A nanobody against a bacterial HEPN domain-containing protein

A phenylalanine on a helix near the C-terminus was the most distinctive residue of the site on this target, a bacterial HEPN domain-containing protein. Around it lay a leucine, a valine and several charged side chains. All structures and effects on binding described here were a model's informed guesses, and none was measured.

Target sequence: MNLLTLEWVEKAEGDLVTARREYHARKSPNYDAVCFHTQQAAEKYLKAFLQERGNPIPRVHSLIELLAIISNHDASFMLIQADLNLMEGYGVQFRYPGFSADKAEAKAALLAAERVCSFVRVKLNL

Starting nanobody sequence: DVQLQASGGGSVQAGGSLRLSCVASQNVVRIGIMGWYRQVPGSQRERVALIYDDRTDYAGSVEGRFTISRDNAKNSIYLQMNNLKPEDSAVYYCRAENSYVYWGQGTQVTVSS

Residues were numbered sequentially along each chain, not by an antibody scheme.

The first variant combined Ile31Lys in the binder's CDR1 with Asp53Glu in CDR2. The starting design could not be placed reliably on the target, so neither old residue had contacts to report. The pair left the nanobody a stronger predicted binder, and the variant became the running best. Lys31 made no lasting contact, while Glu53 just grazed the target's Arg115. The longer acid may have reached that positive charge more easily, but neither substitution could be credited separately.

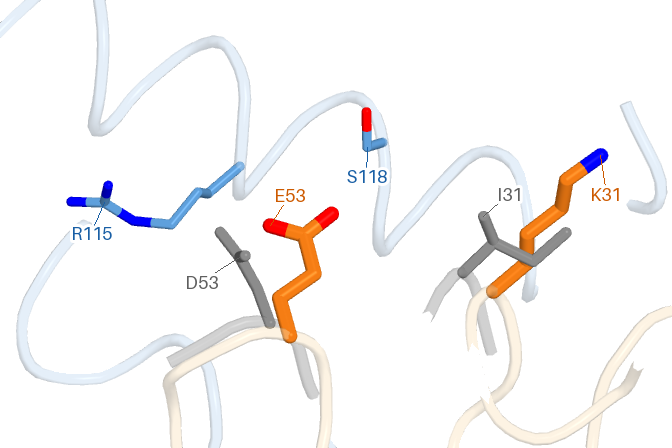
Asp53Glu and Ile31Lys with the target's Arg115 and Ser118, with old side chains in gray, new ones in orange and target residues in blue. Dashes in these pictures mark polar contacts in a single prediction; the description keeps to bonds found in a majority of the models.

Leu50Val and Tyr52Leu came together in CDR2. Leu50 had rested on the target's Ser76 and Leu79, and Tyr52 had lain against Leu79 and Phe119, hydrogen bonding to the latter's backbone. The variant was expected to bind far more weakly than the running best. It had no dependable pose. Both side chains had shrunk, and either could have loosened the packing around Leu79.

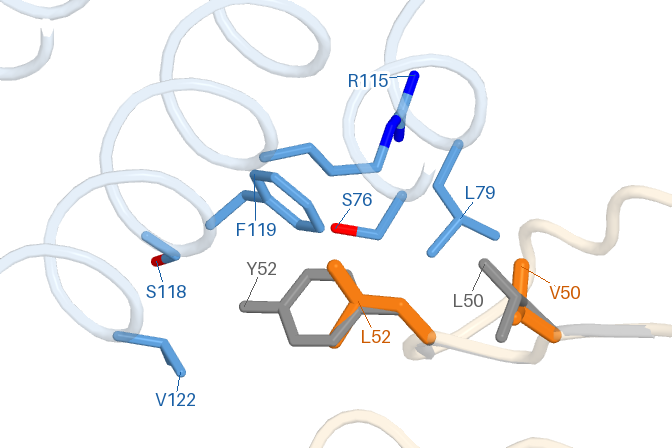
Tyr52Leu and Leu50Val laid onto the earlier design's pose, with the target's Ser76, Leu79, Arg115, Ser118, Phe119 and Val122.

Tyr52Ile changed only the residue lying on the target's Leu79 and Phe119. In predicted binding, the advantage went to the running best by a wide margin. The model could not settle on a placement. Isoleucine is hydrophobic, but its short, branched shape probably could not cover the surface that a flat ring had.

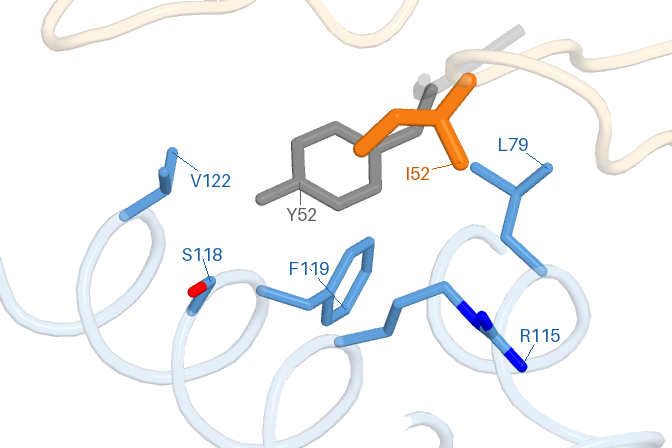
Tyr52Ile with the target's Leu79, Arg115, Ser118, Phe119 and Val122.

Tyr52Gly removed that same side chain from between Leu79 and Phe119. With the binder carrying it, computed affinity fell steeply. No reliable complex emerged, presumably because glycine left a gap and made the loop more flexible.

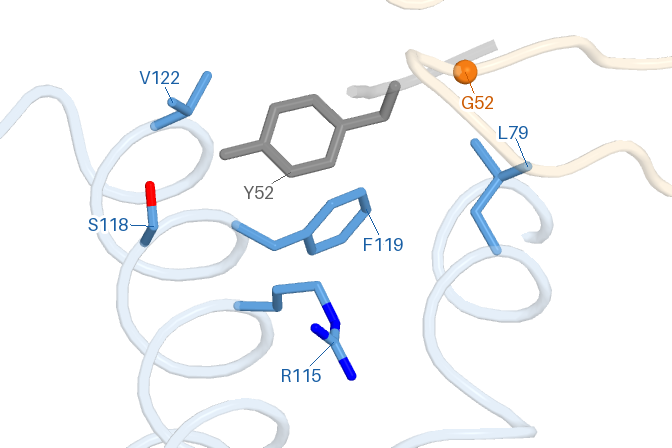
Tyr52Gly with the target's Leu79, Arg115, Ser118, Phe119 and Val122.

Ile33Leu in CDR1 was paired with Asp54Asn in CDR2. Ile33 had nestled against the target's Phe119, Val122 and Lys123, and Asp54 had brushed Arg115. The predicted call was a large reduction in binding. The pose became uncertain. A differently branched side chain at 33, the lost negative charge at 54, or both could have been responsible.

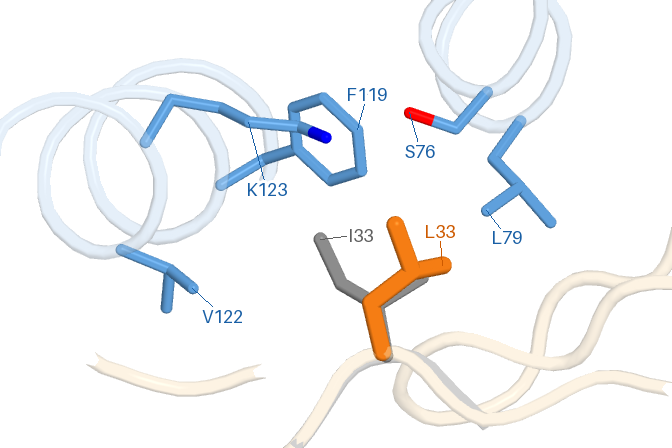
Ile33Leu laid onto the earlier design's pose, with the target's Ser76, Leu79, Phe119, Val122 and Lys123.

Glu53Arg reversed the charge of a residue in light contact with the target's Arg115. It left the nanobody a much weaker binder in the model, with no trustworthy placement. Repulsion between the two arginines was the likely cause, suggesting that charge mattered even where contact was slight.

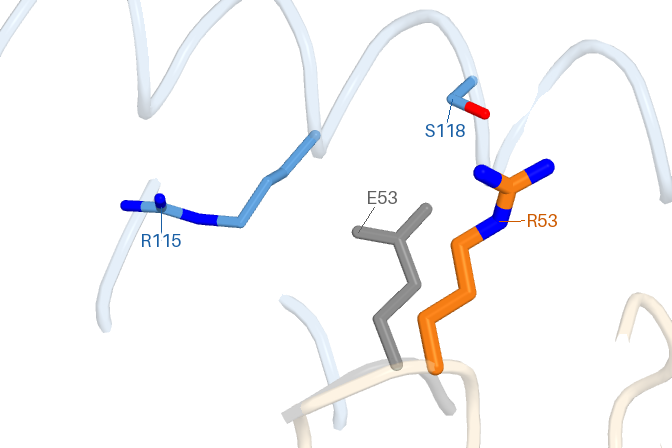
Glu53Arg with the target's Arg115 and Ser118.

Arg55Asn and Asp57Glu changed two CDR2 residues that both leaned on the target's Leu79. Arg55 had also formed a salt bridge with Asp83, while sitting close to the like charge of Arg115. The variant was predicted to show far weaker binding than the running best. It could not be docked with confidence. Loss of the salt bridge was a plausible reason, though the longer acid at 57 could have contributed.

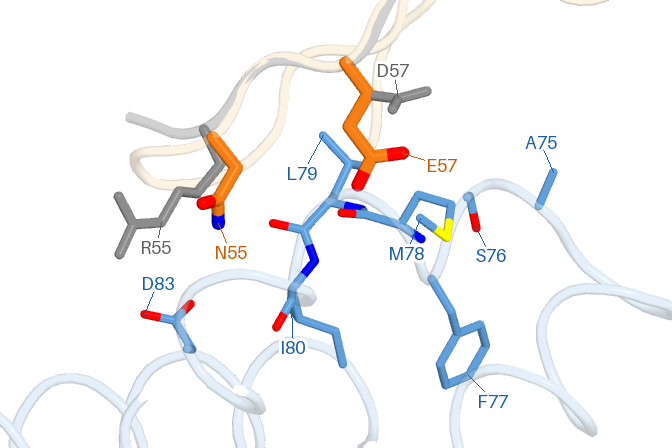
Arg55Asn and Asp57Glu laid onto the earlier design's pose, with the target's Ala75 through Ile80 and Asp83.

Tyr52Asn put a small amide where the ring had met the target's Leu79 and Phe119. Against the running best, the variant was at a large disadvantage in modelled binding. Its position on the target was unresolved. Asparagine can form hydrogen bonds, but it apparently offered too little nonpolar surface for this patch.

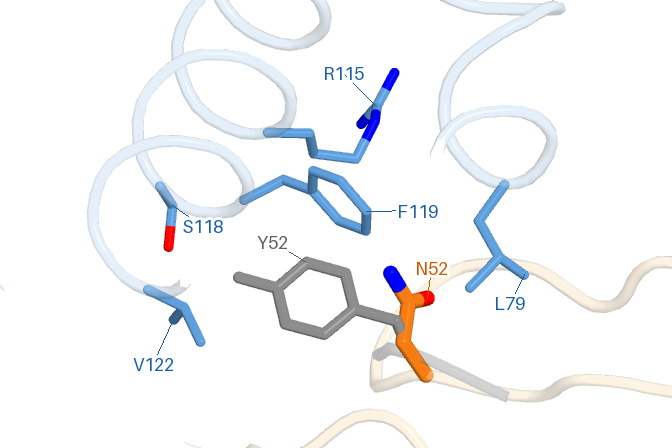
Tyr52Asn with the target's Leu79, Arg115, Ser118, Phe119 and Val122.

Ile33Val came with Ser99Asn in CDR3. Ile33 had touched the target's Phe119, Val122 and Lys123, and Ser99 had hydrogen bonded to the loop residue Asn125. With both in the binder, expected affinity dropped sharply. No convincing pose remained. Valine, one carbon smaller, may have underfilled the contact, but its effect could not be separated from that of Ser99Asn.

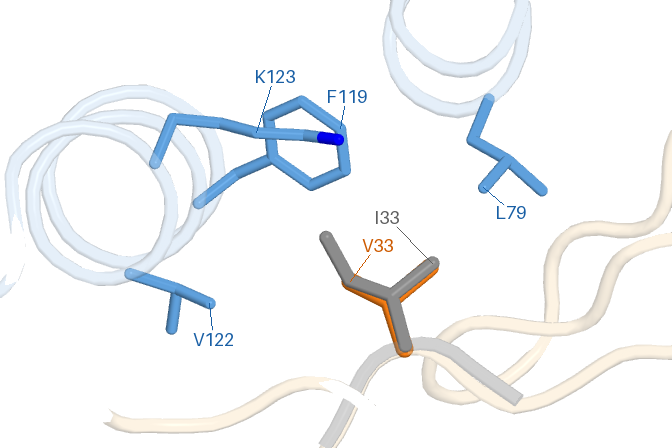
Ile33Val with the target's Leu79, Phe119, Val122 and Lys123.

Tyr52Phe removed the hydroxyl from the residue that lay on the target's Leu79 and Phe119 and hydrogen bonded to the Phe119 backbone. The predicted call was greatly enhanced binding, and this became the running best. Phe52 kept both packing partners, added Ser118 and gave up the hydrogen bond. Taken with the other substitutions here, this suggested that the aromatic ring was what counted, and that it sat more comfortably without a polar tip to accommodate.

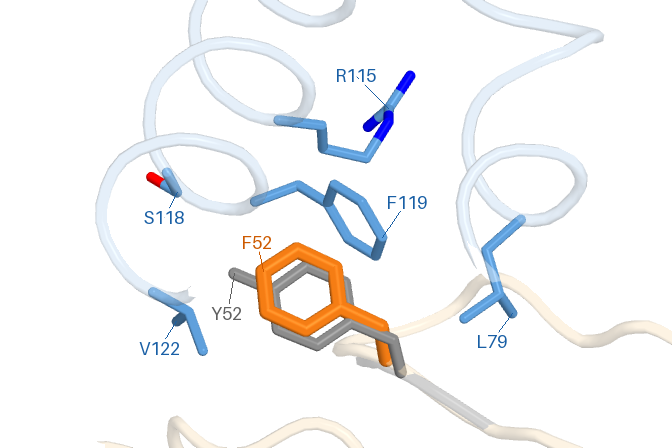
Tyr52Phe with the target's Leu79, Arg115, Ser118, Phe119 and Val122.

Asp57Ala trimmed an acid that had rested on the target's Leu79. It left the nanobody an about equally good predicted binder, and it was not carried forward. Ala57 still touched Leu79, so the carboxylate seemed to add little.

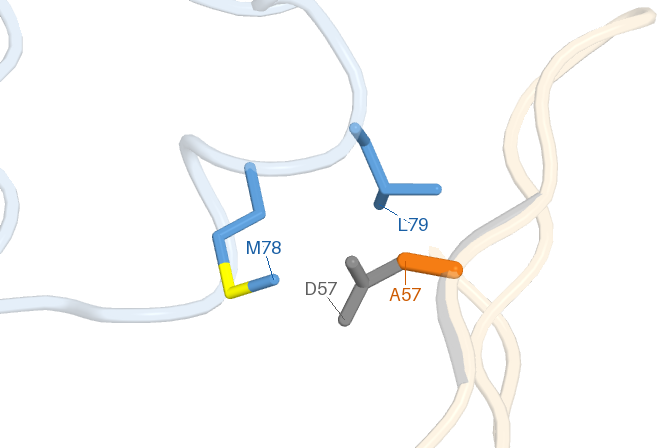
Asp57Ala with the target's Met78 and Leu79.

Arg55Phe replaced a residue that by now lay against both Leu79 and Arg115 of the target, as well as bridging to Asp83. The variant was expected to show much weaker binding than the running best. The model found no secure placement. A ring might suit the leucine, but it could not pair with Asp83, which likely mattered more than relief from the nearby positive charge.

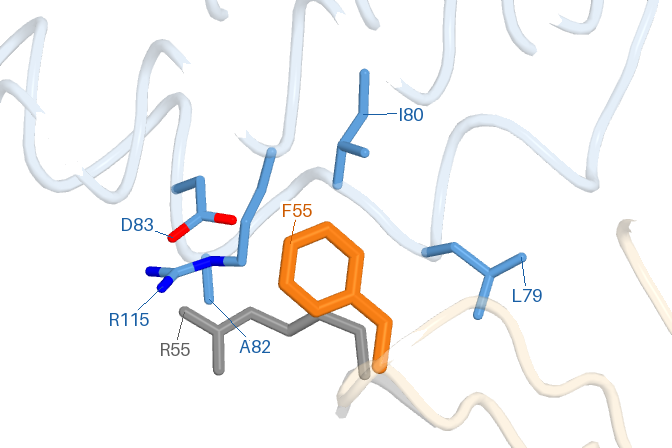
Arg55Phe with the target's Leu79, Ile80, Ala82, Asp83 and Arg115.

Ile33Thr was then tested alone at the contact with the target's Phe119, Val122 and Lys123. The computed binding comparison went heavily to the running best. The complex was no longer well defined. Threonine kept the branching but was smaller and polar, so this spot probably needed isoleucine's hydrophobic bulk.

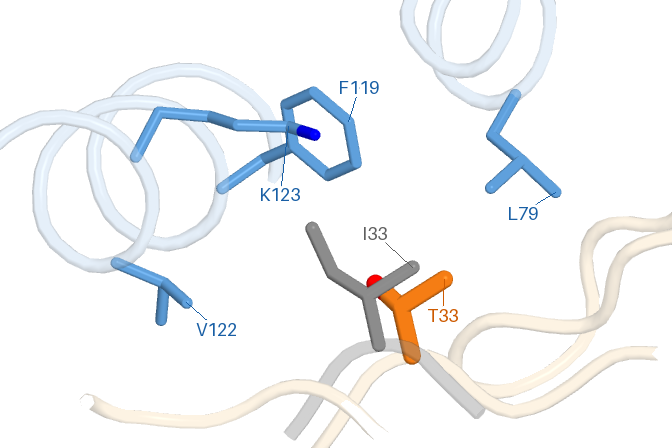
Ile33Thr with the target's Leu79, Phe119, Val122 and Lys123.

Arg55Asp swapped the charge of the residue that touched the target's Leu79 and Arg115 and paired with Asp83. With this in the binder, predicted affinity fell a long way. There was no reliable pose. An acid might have complemented Arg115, but it presumably repelled Asp83, and like asparagine and phenylalanine it could not supply that salt bridge.

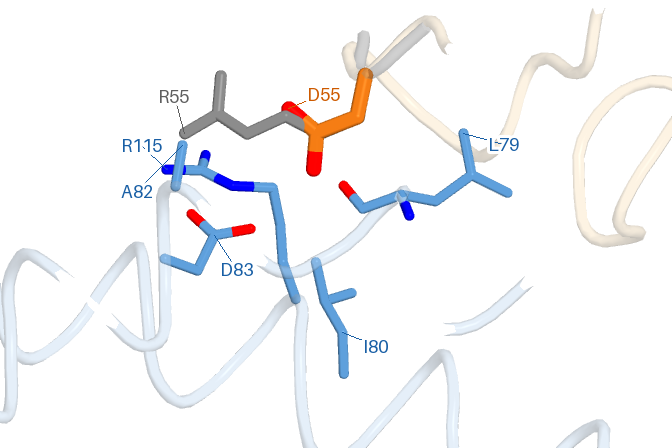
Arg55Asp laid onto the earlier design's pose, with the target's Leu79, Ile80, Ala82, Asp83 and Arg115.

Leu50Asn placed an amide where leucine had met the target's Ser76 and Leu79. The predicted call was reduced binding, a clear but not drastic loss, and the running best stood. Asn50 kept both contacts while the interface shifted. The binder's Arg47 reached the target's Ala75, Phe52 reached Val122 and Glu53 hydrogen bonded to Ser118, but Arg55 came off Leu79. The added contacts apparently did not make up for poorer hydrophobic cover of Leu79.

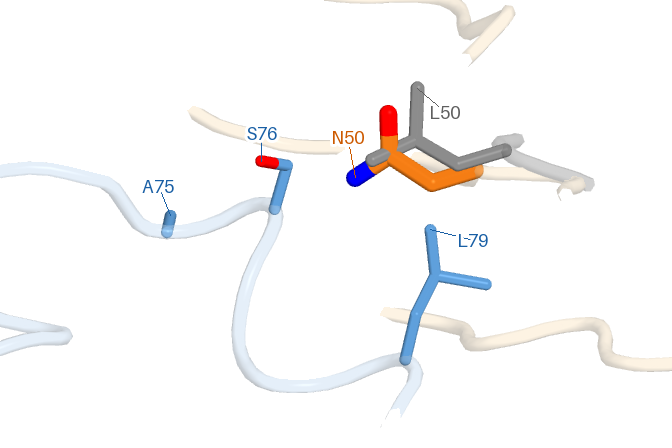
Leu50Asn with the target's Ala75, Ser76 and Leu79.

Tyr100Arg changed a CDR3 residue that had no persistent contact with the target. It left the nanobody a stronger predicted binder and became the running best. Arg100 made no lasting contact either, and the neighboring Ser99 lost its hydrogen bond to the target's Asn125. The contacts did not explain the gain.

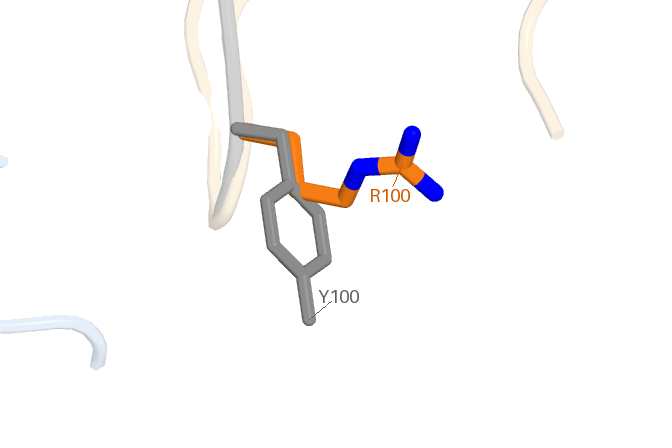
Tyr100Arg, with no target residue close enough to be drawn.

That variant was the best overall, carrying Ile31Lys, Tyr52Phe, Asp53Glu and Tyr100Arg. It had a confidently modelled interface and was predicted to bind far better than the starting design.

Final nanobody sequence: DVQLQASGGGSVQAGGSLRLSCVASQNVVRKGIMGWYRQVPGSQRERVALIFEDRTDYAGSVEGRFTISRDNAKNSIYLQMNNLKPEDSAVYYCRAENSRVYWGQGTQVTVSS

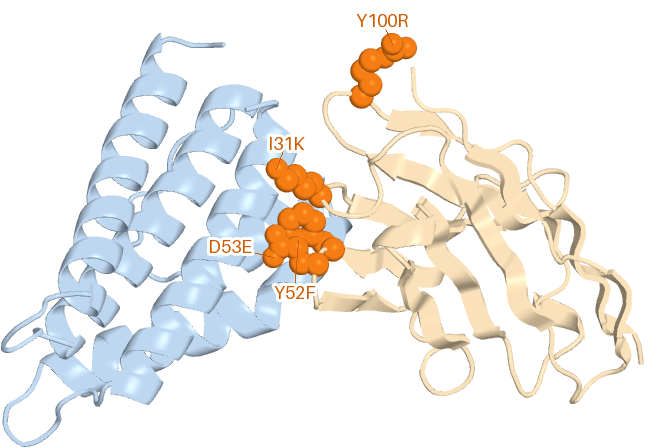
The whole final complex, with the target in pale blue, the binder in pale orange and side chains that differ from the start as orange spheres.

On this target, the predictions favored a hydrophobic core ringed by matched charges, supplied mostly by CDR2. The core called for phenylalanine at binder position 52, against the target's Leu79, Arg115, Ser118 and Phe119. It was flanked by isoleucine at 33, on Phe119, Val122 and Lys123, and leucine at 50, on Ser76 and Leu79. At the rim, position 55 needed arginine's long, positive side chain to reach the target's Asp83. In the final model, the binder's Glu53 and Asp54 both formed salt bridges with Arg115, and its Glu97, never varied, formed one with Lys123. Position 57 tolerated alanine, while Lys31 and Arg100 had no evident role at the interface. The predictions argued against nonaromatic residues at 52, smaller polar ones at 33, an amide at 50, a positive charge at 53 and loss of the positive charge at 55.